# An Antibody Fv on a DUF1653 Domain: Side Chains at the Interface

## The starting design and how it sits

The target is a DUF1653 domain-containing protein from Arcobacteraceae; the chain used here may be only one domain of it. The binder is an antibody Fv, a heavy (H:) and a light (L:) variable domain. Residues are numbered sequentially along each chain as shown, not by an antibody scheme. Structures and outcomes alike are computed: each verdict on binding expresses how good the interface is predicted to be, and no experiment stands behind it.

Target: MKEKNLKLYHEYTHYKNLMTYIPINYCKIQKDDIWIDAVIYEADDKSLYVRSTQEFIEKFNLKK

Starting design: VH: EVQLVESGGGLVQPGGSLRLSCAASGFTVNDYLMHWVRKAPGKGLEWVARIIPEGGSIRYADSVKGRFTISADTSKNTAYLQMNSLRAEDTAVYYCSRGGEYYPGIFAYWGQGTLVTVSS VL: DIQMTQSPSSLSASVGDRVTITCRASQDIDFFLAWYQEKPGKAPKLLIYSADSLESGVPSRFSGSRSGTDFTLTISSLQPEDFATYYCQQYLGFLYTFGQGTKVEIK

Here is the predicted structure of the unmutated complex.
């Protein structure tokens, strides 16, 4: 069971481009035959993206 | 134990308004995705709206956008659905639901529902 | 919008029968699919999440499976309390959609 430092369905700001993103689901992605915890998040244009949970926490800041 | 109690349903004329309440106990609404889901007579389930009460986004089904407003009062541990410009097709049992702990988009807990009838 | 198509719309079955209900997503939704049971006059009840994970307290005769965008709910041996309407629901993105429902009736 993974620890949850991430607030799903809350708005986050990317540290560089300052755009708003909303994480919506946990998932796993495979890198080099290893399954890594990941998060699905939505951009302003409603596109969905996936990033490791660790990387999302590092590069996105909770808005307010 | 988690409990959700809907209230505020009733008979209303087309074009009228009604406010539904969902009183929660056994958890704090602040921390969860709260949903409204409806079931019209002779039809299936339809998701209506959802809110994270603190700092979260709000979304509506296209069928109710501009007419319905979801909100929450965290001091009363209660979610609300303000329904304006009601139409006959809004006639349904309206359920309040709390999202899952790990997957907020599932309807893990349900209230008993409150009937809204829109009729002349 | 992601559309969920259930089949059949209804079926008649006897106690003890194996019942299979299918739900097809209009696009890839990975494992983000749930199944619900609805009985007349009662709130819906979550049965299965993540396509094949059984919710706590749900009898083991219920199971779910996925093949691509096709999802199946199976009741291995139908019981009297299982006569109900069943719905699938996708939760990949913000806009949750249900299948139209499958009514399971006594033969």
């Amino acid at each position: 069971m993974k620890e949850k430092n991430l607030k799903l369905y809350h708005e986050y700001t990317h540290y560089k481009n300052l755009m708003t993103y909303i994480p919506i689901n946990y998932c796993k992605i495979q890198k080099d035959d290893i399954w890594i915890d990941a998060v699905i998040y939505e951009a302003d244009d409603k596109s969905l993206y996936v990033r490791s949970t660790q990387e999302f926490i590092e590069k996105f800041n909770l808005k307010k | 134990e988690v409990q959700l109690v809907e209230s505020g349903g009733g008979l209303v004329q087309p074009g009228g308004s009604l406010r539904l309440s969902c009183a929660a106990s056994g958890f704090t609404v602040n921390d969860y995705l709260m949903h409204w889901v409806r079931k019209a007579p002779g039809k299936g389930l339809e998701w209506v709206a959802r809110i994270i009460p603190e700092g979260g986004s709000i979304r509506y089904a296209d069928s109710v956008k501009g007419r319905f407003t979801i909100s929450a009062d965290t001091s009363k541990n209660t979610a609300y659905l303000q329904m304006n410009s009601l139409r006959a097709e809004d006639t349904a049992v309206y359920y309040c639901s709390r999202g899952g702990e790990y997957y907020p988009g599932i309807f893990a807990y349900w209230g008993q529902g409150t009937l809204v009838t829109v009729s002349s | 919008d992601i559309q969920m198509t259930q089949s059949p719309s209804s079926l008649s079955a006897s106690v003890g029968d194996r019942v299979t209900i299918t739900c097809r997503a209009s696009q890839d939704i990975d494992f983000f699919l749930a199944w619900y049971q609805e009985k007349p006059g009662k709130a819906p009840k979550l049965l299965i999440y993540s396509a094949d994970s059984l919710e706590s307290g749900v009898p083991s005769r219920f199971s779910g499976s996925r093949s691509g965008t096709d999802f199946t709910l199976t009741i291995s041996s139908l019981q009297p309390e299982d006569f109900a309407t069943y719905y699938c629901q996708q939760y990949l993105g913000f806009l949750y959609t249900f299948g139209q429902g499958t009514k399971v009736e006594i033969k």

The binder covers a loop of the target (L8, Y9, H10) and neighbouring strands (I22 to C27, I40, E42, K46 and L48). The heavy chain surrounds the loop: H:L33, H:R50, H:I52 and H:P104 all lie against the target's Y9, and H:S57 pairs with it backbone to backbone. H:E54 makes a backbone hydrogen bond to H10, H:R59 forms a salt bridge with E42, and H:Y102 covers Y26. The light chain takes the strands. L:F32 rests on N25 and I40, L:Y91 and L:L92 offer backbone hydrogen bonds to N25, and L:L92 also covers L48. L:F94 sits by E42, and L:Y96 both touches Y9 and hydrogen-bonds to it.

Each candidate below carries one mutation, made in the template, meaning the best design up to that point.

## Around Y9, N25 and E42: CDR-H2, CDR-L3 and CDR-H3

Upon H:R50→H, the complex with the target is predicted to form far more readily. Position 50 is in CDR-H2, facing the target's Y9. The arginine lies against that tyrosine, and so does the histidine, so the contact partner is unchanged. A plausible reason is that a smaller, aromatic side chain with less positive charge suits the tyrosine better than a long cationic one. H:H50 is carried forward into the template.

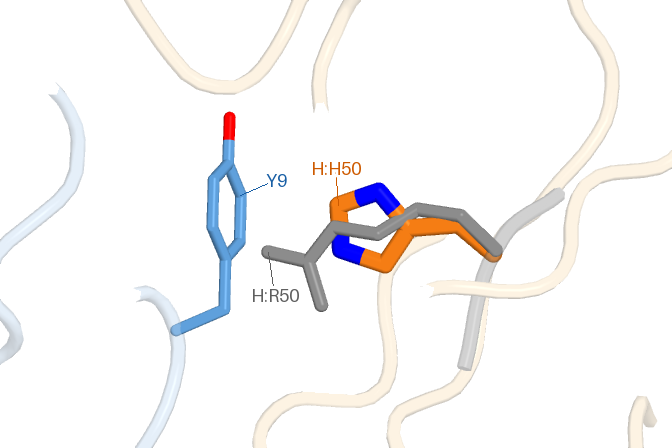
Close-up of H:R50→H beside the target's Y9, with the old side chain in gray, the new one in orange and the target's residue in blue. These views use one predicted model apiece and draw its polar contacts as dashes; the discussion ignores those that don't recur across predictions.

Consequence of L:L92→M: weakened binding, by prediction. This CDR-L3 residue holds N25 through its backbone while its side chain covers the target's L48. Methionine keeps both interactions and adds contact with I40, so the contacts do not explain the decline. Evidently an extra nonpolar neighbour is no guarantee of a better interface. The template keeps L:L92.

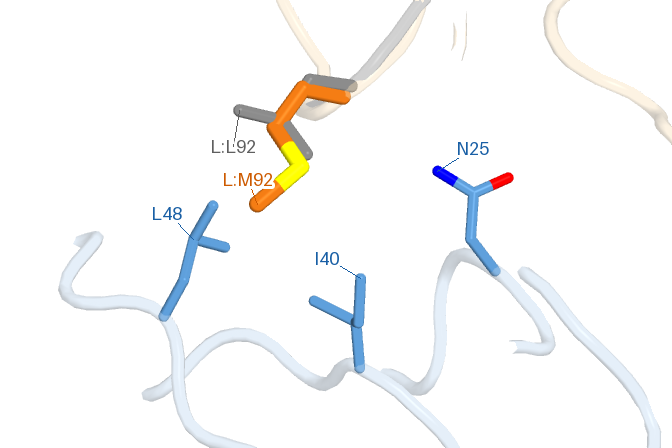
Close-up of L:L92→M with the target's N25, I40 and L48.

With H:Y103→D in place, the target is expected to be engaged far worse than by the template. H:Y103, in CDR-H3, only grazes the target's N25 and Y26. With aspartate there, the model no longer settles on a trustworthy arrangement of the complex, so no new contacts can be read from it. The likely problem is the exchange of a large aromatic side chain for a small, negatively charged one. The tyrosine stays.

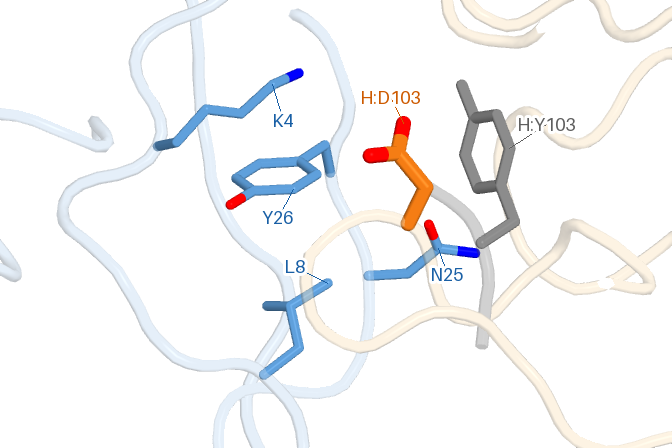
Close-up of H:Y103→D with the target's K4, L8, N25 and Y26.

What H:R59→E produces, where the target is concerned, is weaker predicted binding. In CDR-H2, H:R59 forms a salt bridge with the target's E42, although it also has the like-charged K46 close by. Glutamate keeps no lasting contact with the target. The charge reversal probably accounts for this: it removes the attraction to E42 and sets two negative groups in the same neighbourhood. The template retains H:R59.

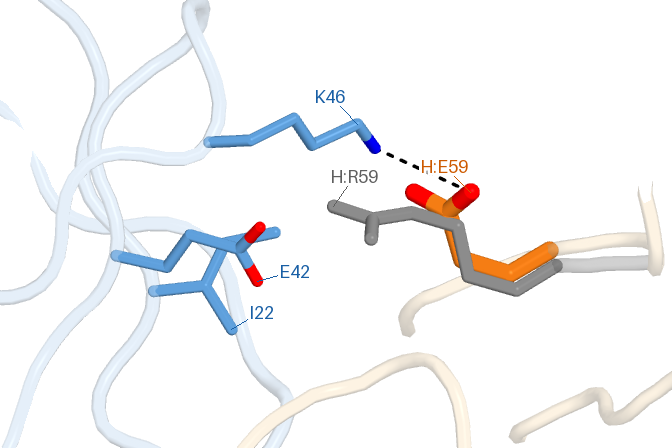
Close-up of H:R59→E with the target's I22, E42 and K46.

## The light-chain loops and the neighbouring CDR-H3

The L:F94→M variant of the binder is predicted to gain affinity. In the template, this CDR-L3 side chain lies against the target's Y9, I22, I24 and E42, and methionine touches the same four residues. The contact list therefore does not account for the gain. It does show that an aromatic ring is not required here, and that a nonpolar, unbranched side chain can cover the same patch. L:M94 joins H:H50 in the template.

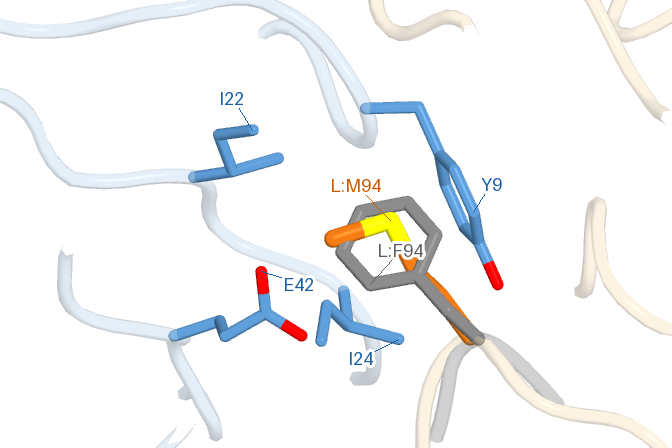
Close-up of L:F94→M with the target's Y9, I22, I24 and E42.

Upon L:L92→I, the complex is predicted to form about as readily as before. Isoleucine preserves the backbone hydrogen bond to N25 and the cover over L48, and it also reaches I40. Leucine and isoleucine are equal in size and both nonpolar, which probably explains why the exchange is neutral. The added I40 contact brings no visible benefit, and leucine remains in the template.

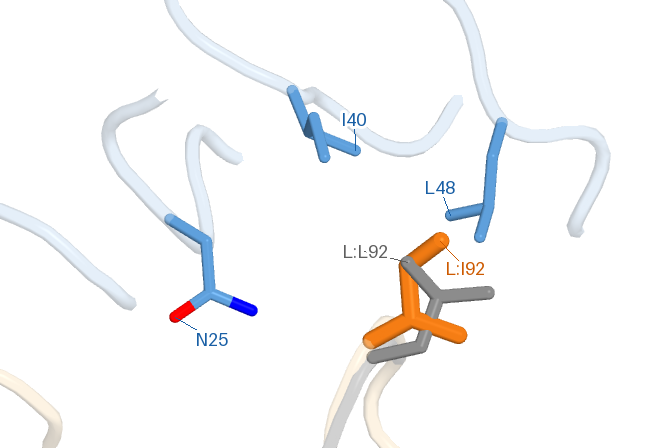
Close-up of L:L92→I with the target's N25, I40 and L48.

Consequence of H:Y103→F: binding preserved, or nearly so, according to the prediction. The mutation removes only the tyrosine's hydroxyl. In the template the ring brushes N25; the phenylalanine brushes N25 and Y26, still lightly. The hydroxyl is probably dispensable, while the aromatic bulk that aspartate lacked is retained. The template is unchanged.

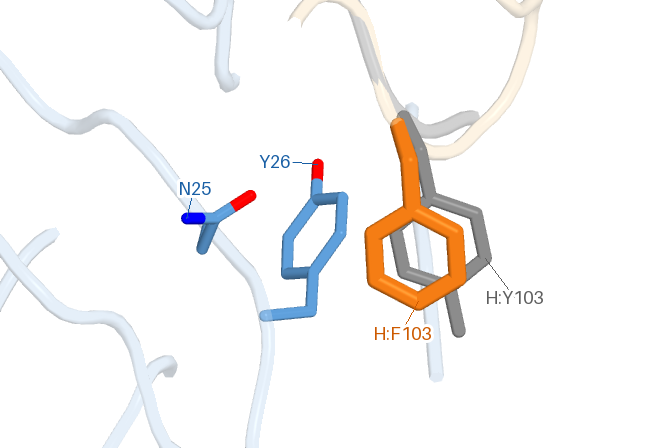
Close-up of H:Y103→F with the target's N25 and Y26.

With L:G93→N in place, the target is expected to be engaged far worse than by the template. L:G93 sits in CDR-L3 with only slight contact to the target's Y9, I24 and L48. Once asparagine replaces it, the model gives no dependable placement of the binder. Glycine has no side chain, so the added bulk is the probable cause. The glycine is kept.

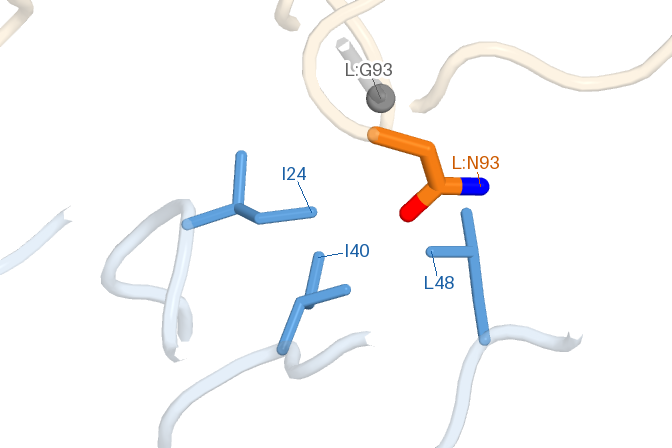
Close-up of L:G93→N, the variant laid onto the earlier design's pose, with the target's I24, I40 and L48.

What L:G93→F produces, where the target is concerned, is much weaker predicted binding. Again the complex has no reliable modelled arrangement. Phenylalanine is nonpolar, as are the nearby I24 and L48, yet it fares no better than the polar asparagine did. This points to size, more than polarity, as the difficulty at position 93. Glycine stays in the template.

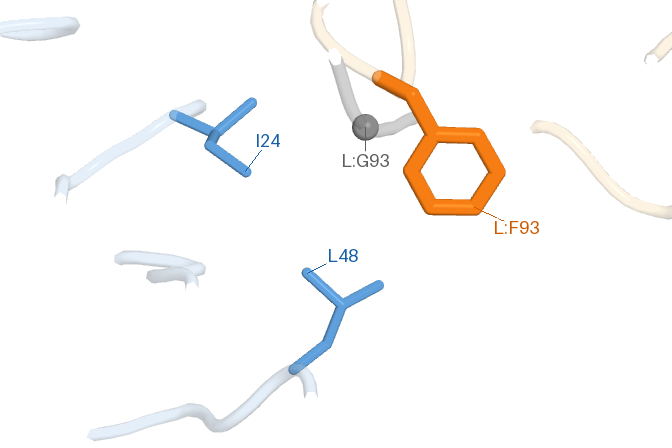
Close-up of L:G93→F with the target's I24 and L48.

The L:D30→S variant of the binder is predicted to keep its affinity, to within a small margin. L:D30 lies in CDR-L1, at the edge of the interface, where it just reaches the target's C27. The shorter, uncharged serine makes no lasting contact. Since losing both the charge and the touch changes little, this aspartate probably contributes little to binding. The template keeps it all the same.

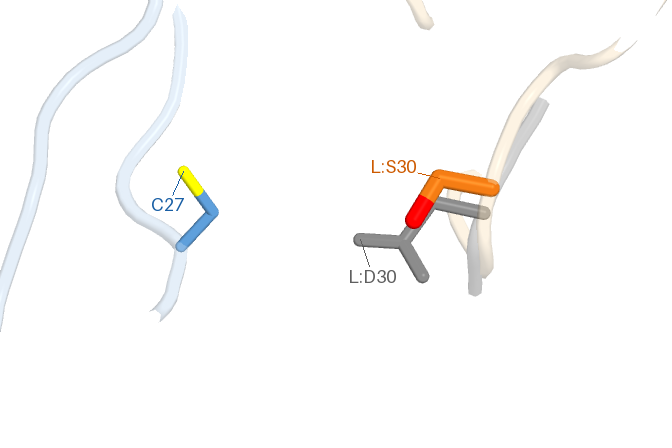
Close-up of L:D30→S with the target's C27.

Upon L:Y96→P, the complex is predicted to form more readily. This happens despite visible losses: the tyrosine's hydrogen bond to the target's Y9 disappears, proline makes no lasting contact of its own, and the nearby L:M94 no longer rests on E42. The contacts therefore do not explain the improvement. What can be said is that neither the large aromatic side chain nor its hydrogen bond appears to be needed here. L:P96 enters the template alongside H:H50 and L:M94.

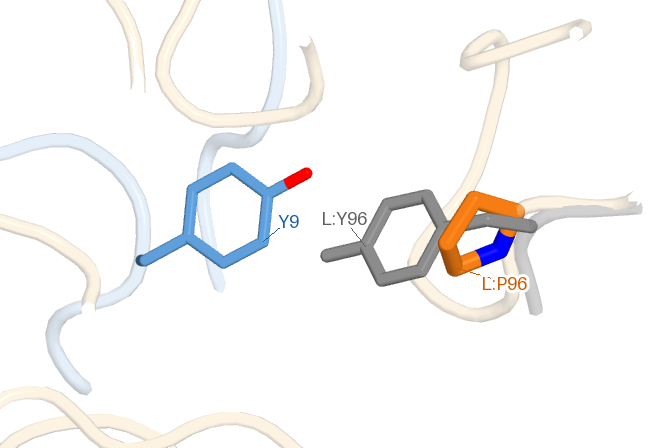
Close-up of L:Y96→P with the target's Y9.

## CDR-H3 and L:L92 beside the altered light chain

Consequence of H:Y103→F, now tried with L:P96 present: binding roughly preserved, by prediction. Tyrosine and phenylalanine alike graze the target's N25 and Y26. The repeat agrees with the earlier attempt, and again suggests that the hydroxyl matters little. The template retains tyrosine.

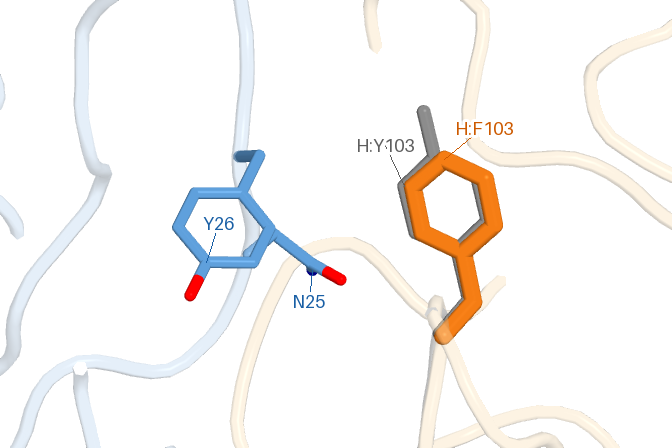
Close-up of H:Y103→F with the target's N25 and Y26.

With L:L92→I in place, the target is expected to be engaged about as well as by the template. In this setting isoleucine keeps the backbone hydrogen bond to N25 but gives up the cover over L48. The similar size and nonpolar character of the two residues may again explain the neutral result, and the L48 contact alone does not seem decisive. Leucine stays.

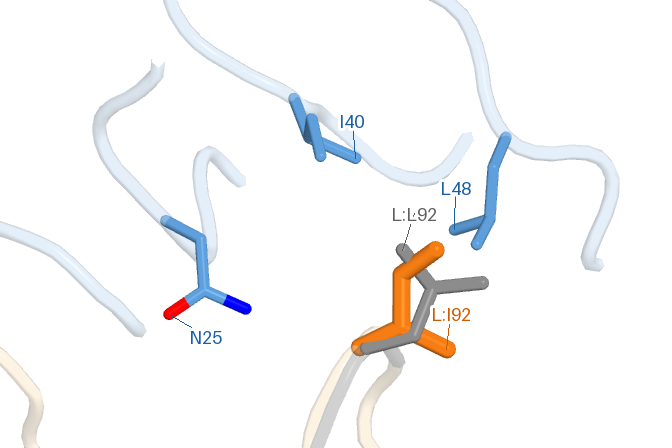
Close-up of L:L92→I with the target's N25, I40 and L48.

What H:Y102→M produces, where the target is concerned, is essentially unaltered predicted binding. In CDR-H3, H:Y102 lies over the target's Y26, and methionine does the same without an aromatic ring or a hydroxyl. A sizeable nonpolar side chain is probably enough to cover this tyrosine. The template does not change.

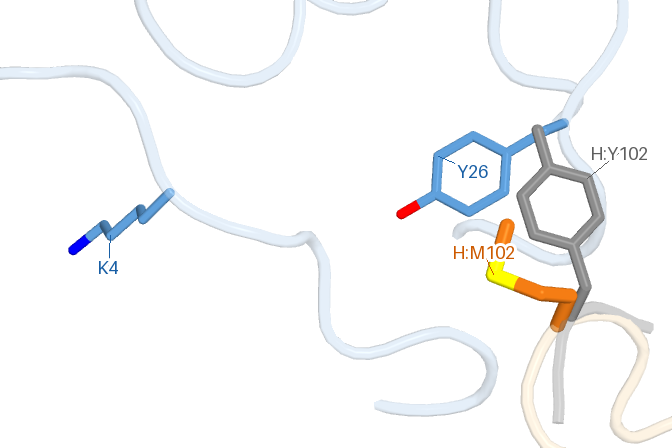
Close-up of H:Y102→M with the target's K4 and Y26.

The H:Y102→F variant of the binder is predicted to keep its affinity, more or less. Here the contact moves: tyrosine rests on the target's Y26, whereas phenylalanine rests on K4. That the outcome barely shifts suggests some tolerance at this position, though the contacts do not show why the exchange is neutral. H:Y102 remains.

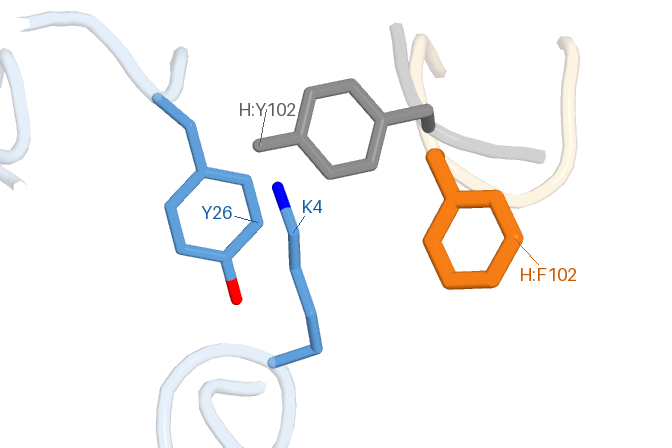
Close-up of H:Y102→F with the target's K4 and Y26.

The best design overall is therefore the template with H:R50→H, L:F94→M and L:Y96→P. It is predicted to bind far better than the starting design, and its modelled interface is a confident one.

Final design: VH: EVQLVESGGGLVQPGGSLRLSCAASGFTVNDYLMHWVRKAPGKGLEWVAHIIPEGGSIRYADSVKGRFTISADTSKNTAYLQMNSLRAEDTAVYYCSRGGEYYPGIFAYWGQGTLVTVSS VL: DIQMTQSPSSLSASVGDRVTITCRASQDIDFFLAWYQEKPGKAPKLLIYSADSLESGVPSRFSGSRSGTDFTLTISSLQPEDFATYYCQQYLGMLPTFGQGTKVEIK

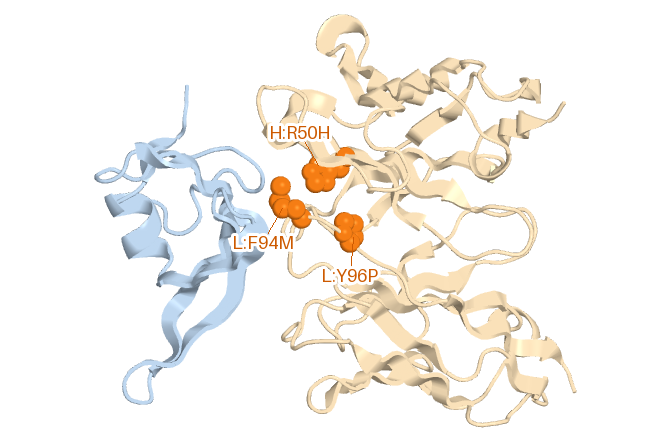
The whole final complex, with the target in pale blue, the binder in pale orange, and the side chains that differ from the start as orange spheres.

## What this target wants from a binder

The predictions favor a heavy chain that closes around the target's Y9. In the final model H:L33, H:H50, H:I52, H:S57 and H:P104 all touch it, and at position 50 histidine is preferred to arginine. At position 59, a positive charge should face E42; a negative one is predicted to cost affinity. In CDR-H3, position 103 favors an aromatic side chain, with or without a hydroxyl, and aspartate is to be avoided. Position 102 accepts tyrosine, phenylalanine or methionine.

On the light chain, L:Y91 and L:L92 hold N25 through their backbones. Leucine and isoleucine serve about equally at 92, while methionine was predicted to be worse in the one background where it was tried. Position 93 should remain glycine, since both larger residues tested there are predicted to do serious harm. Methionine is favored over phenylalanine at 94, and proline over tyrosine at 96, although the contacts explain neither preference. Position 30 tolerates serine in place of aspartate.

The broader lesson is that contacts are an incomplete guide. A mutation can add a neighbour and be predicted to weaken binding, or lose a hydrogen bond and be predicted to strengthen it. Matching charge and respecting the space available are the better-supported rules here, and all of them await experiment.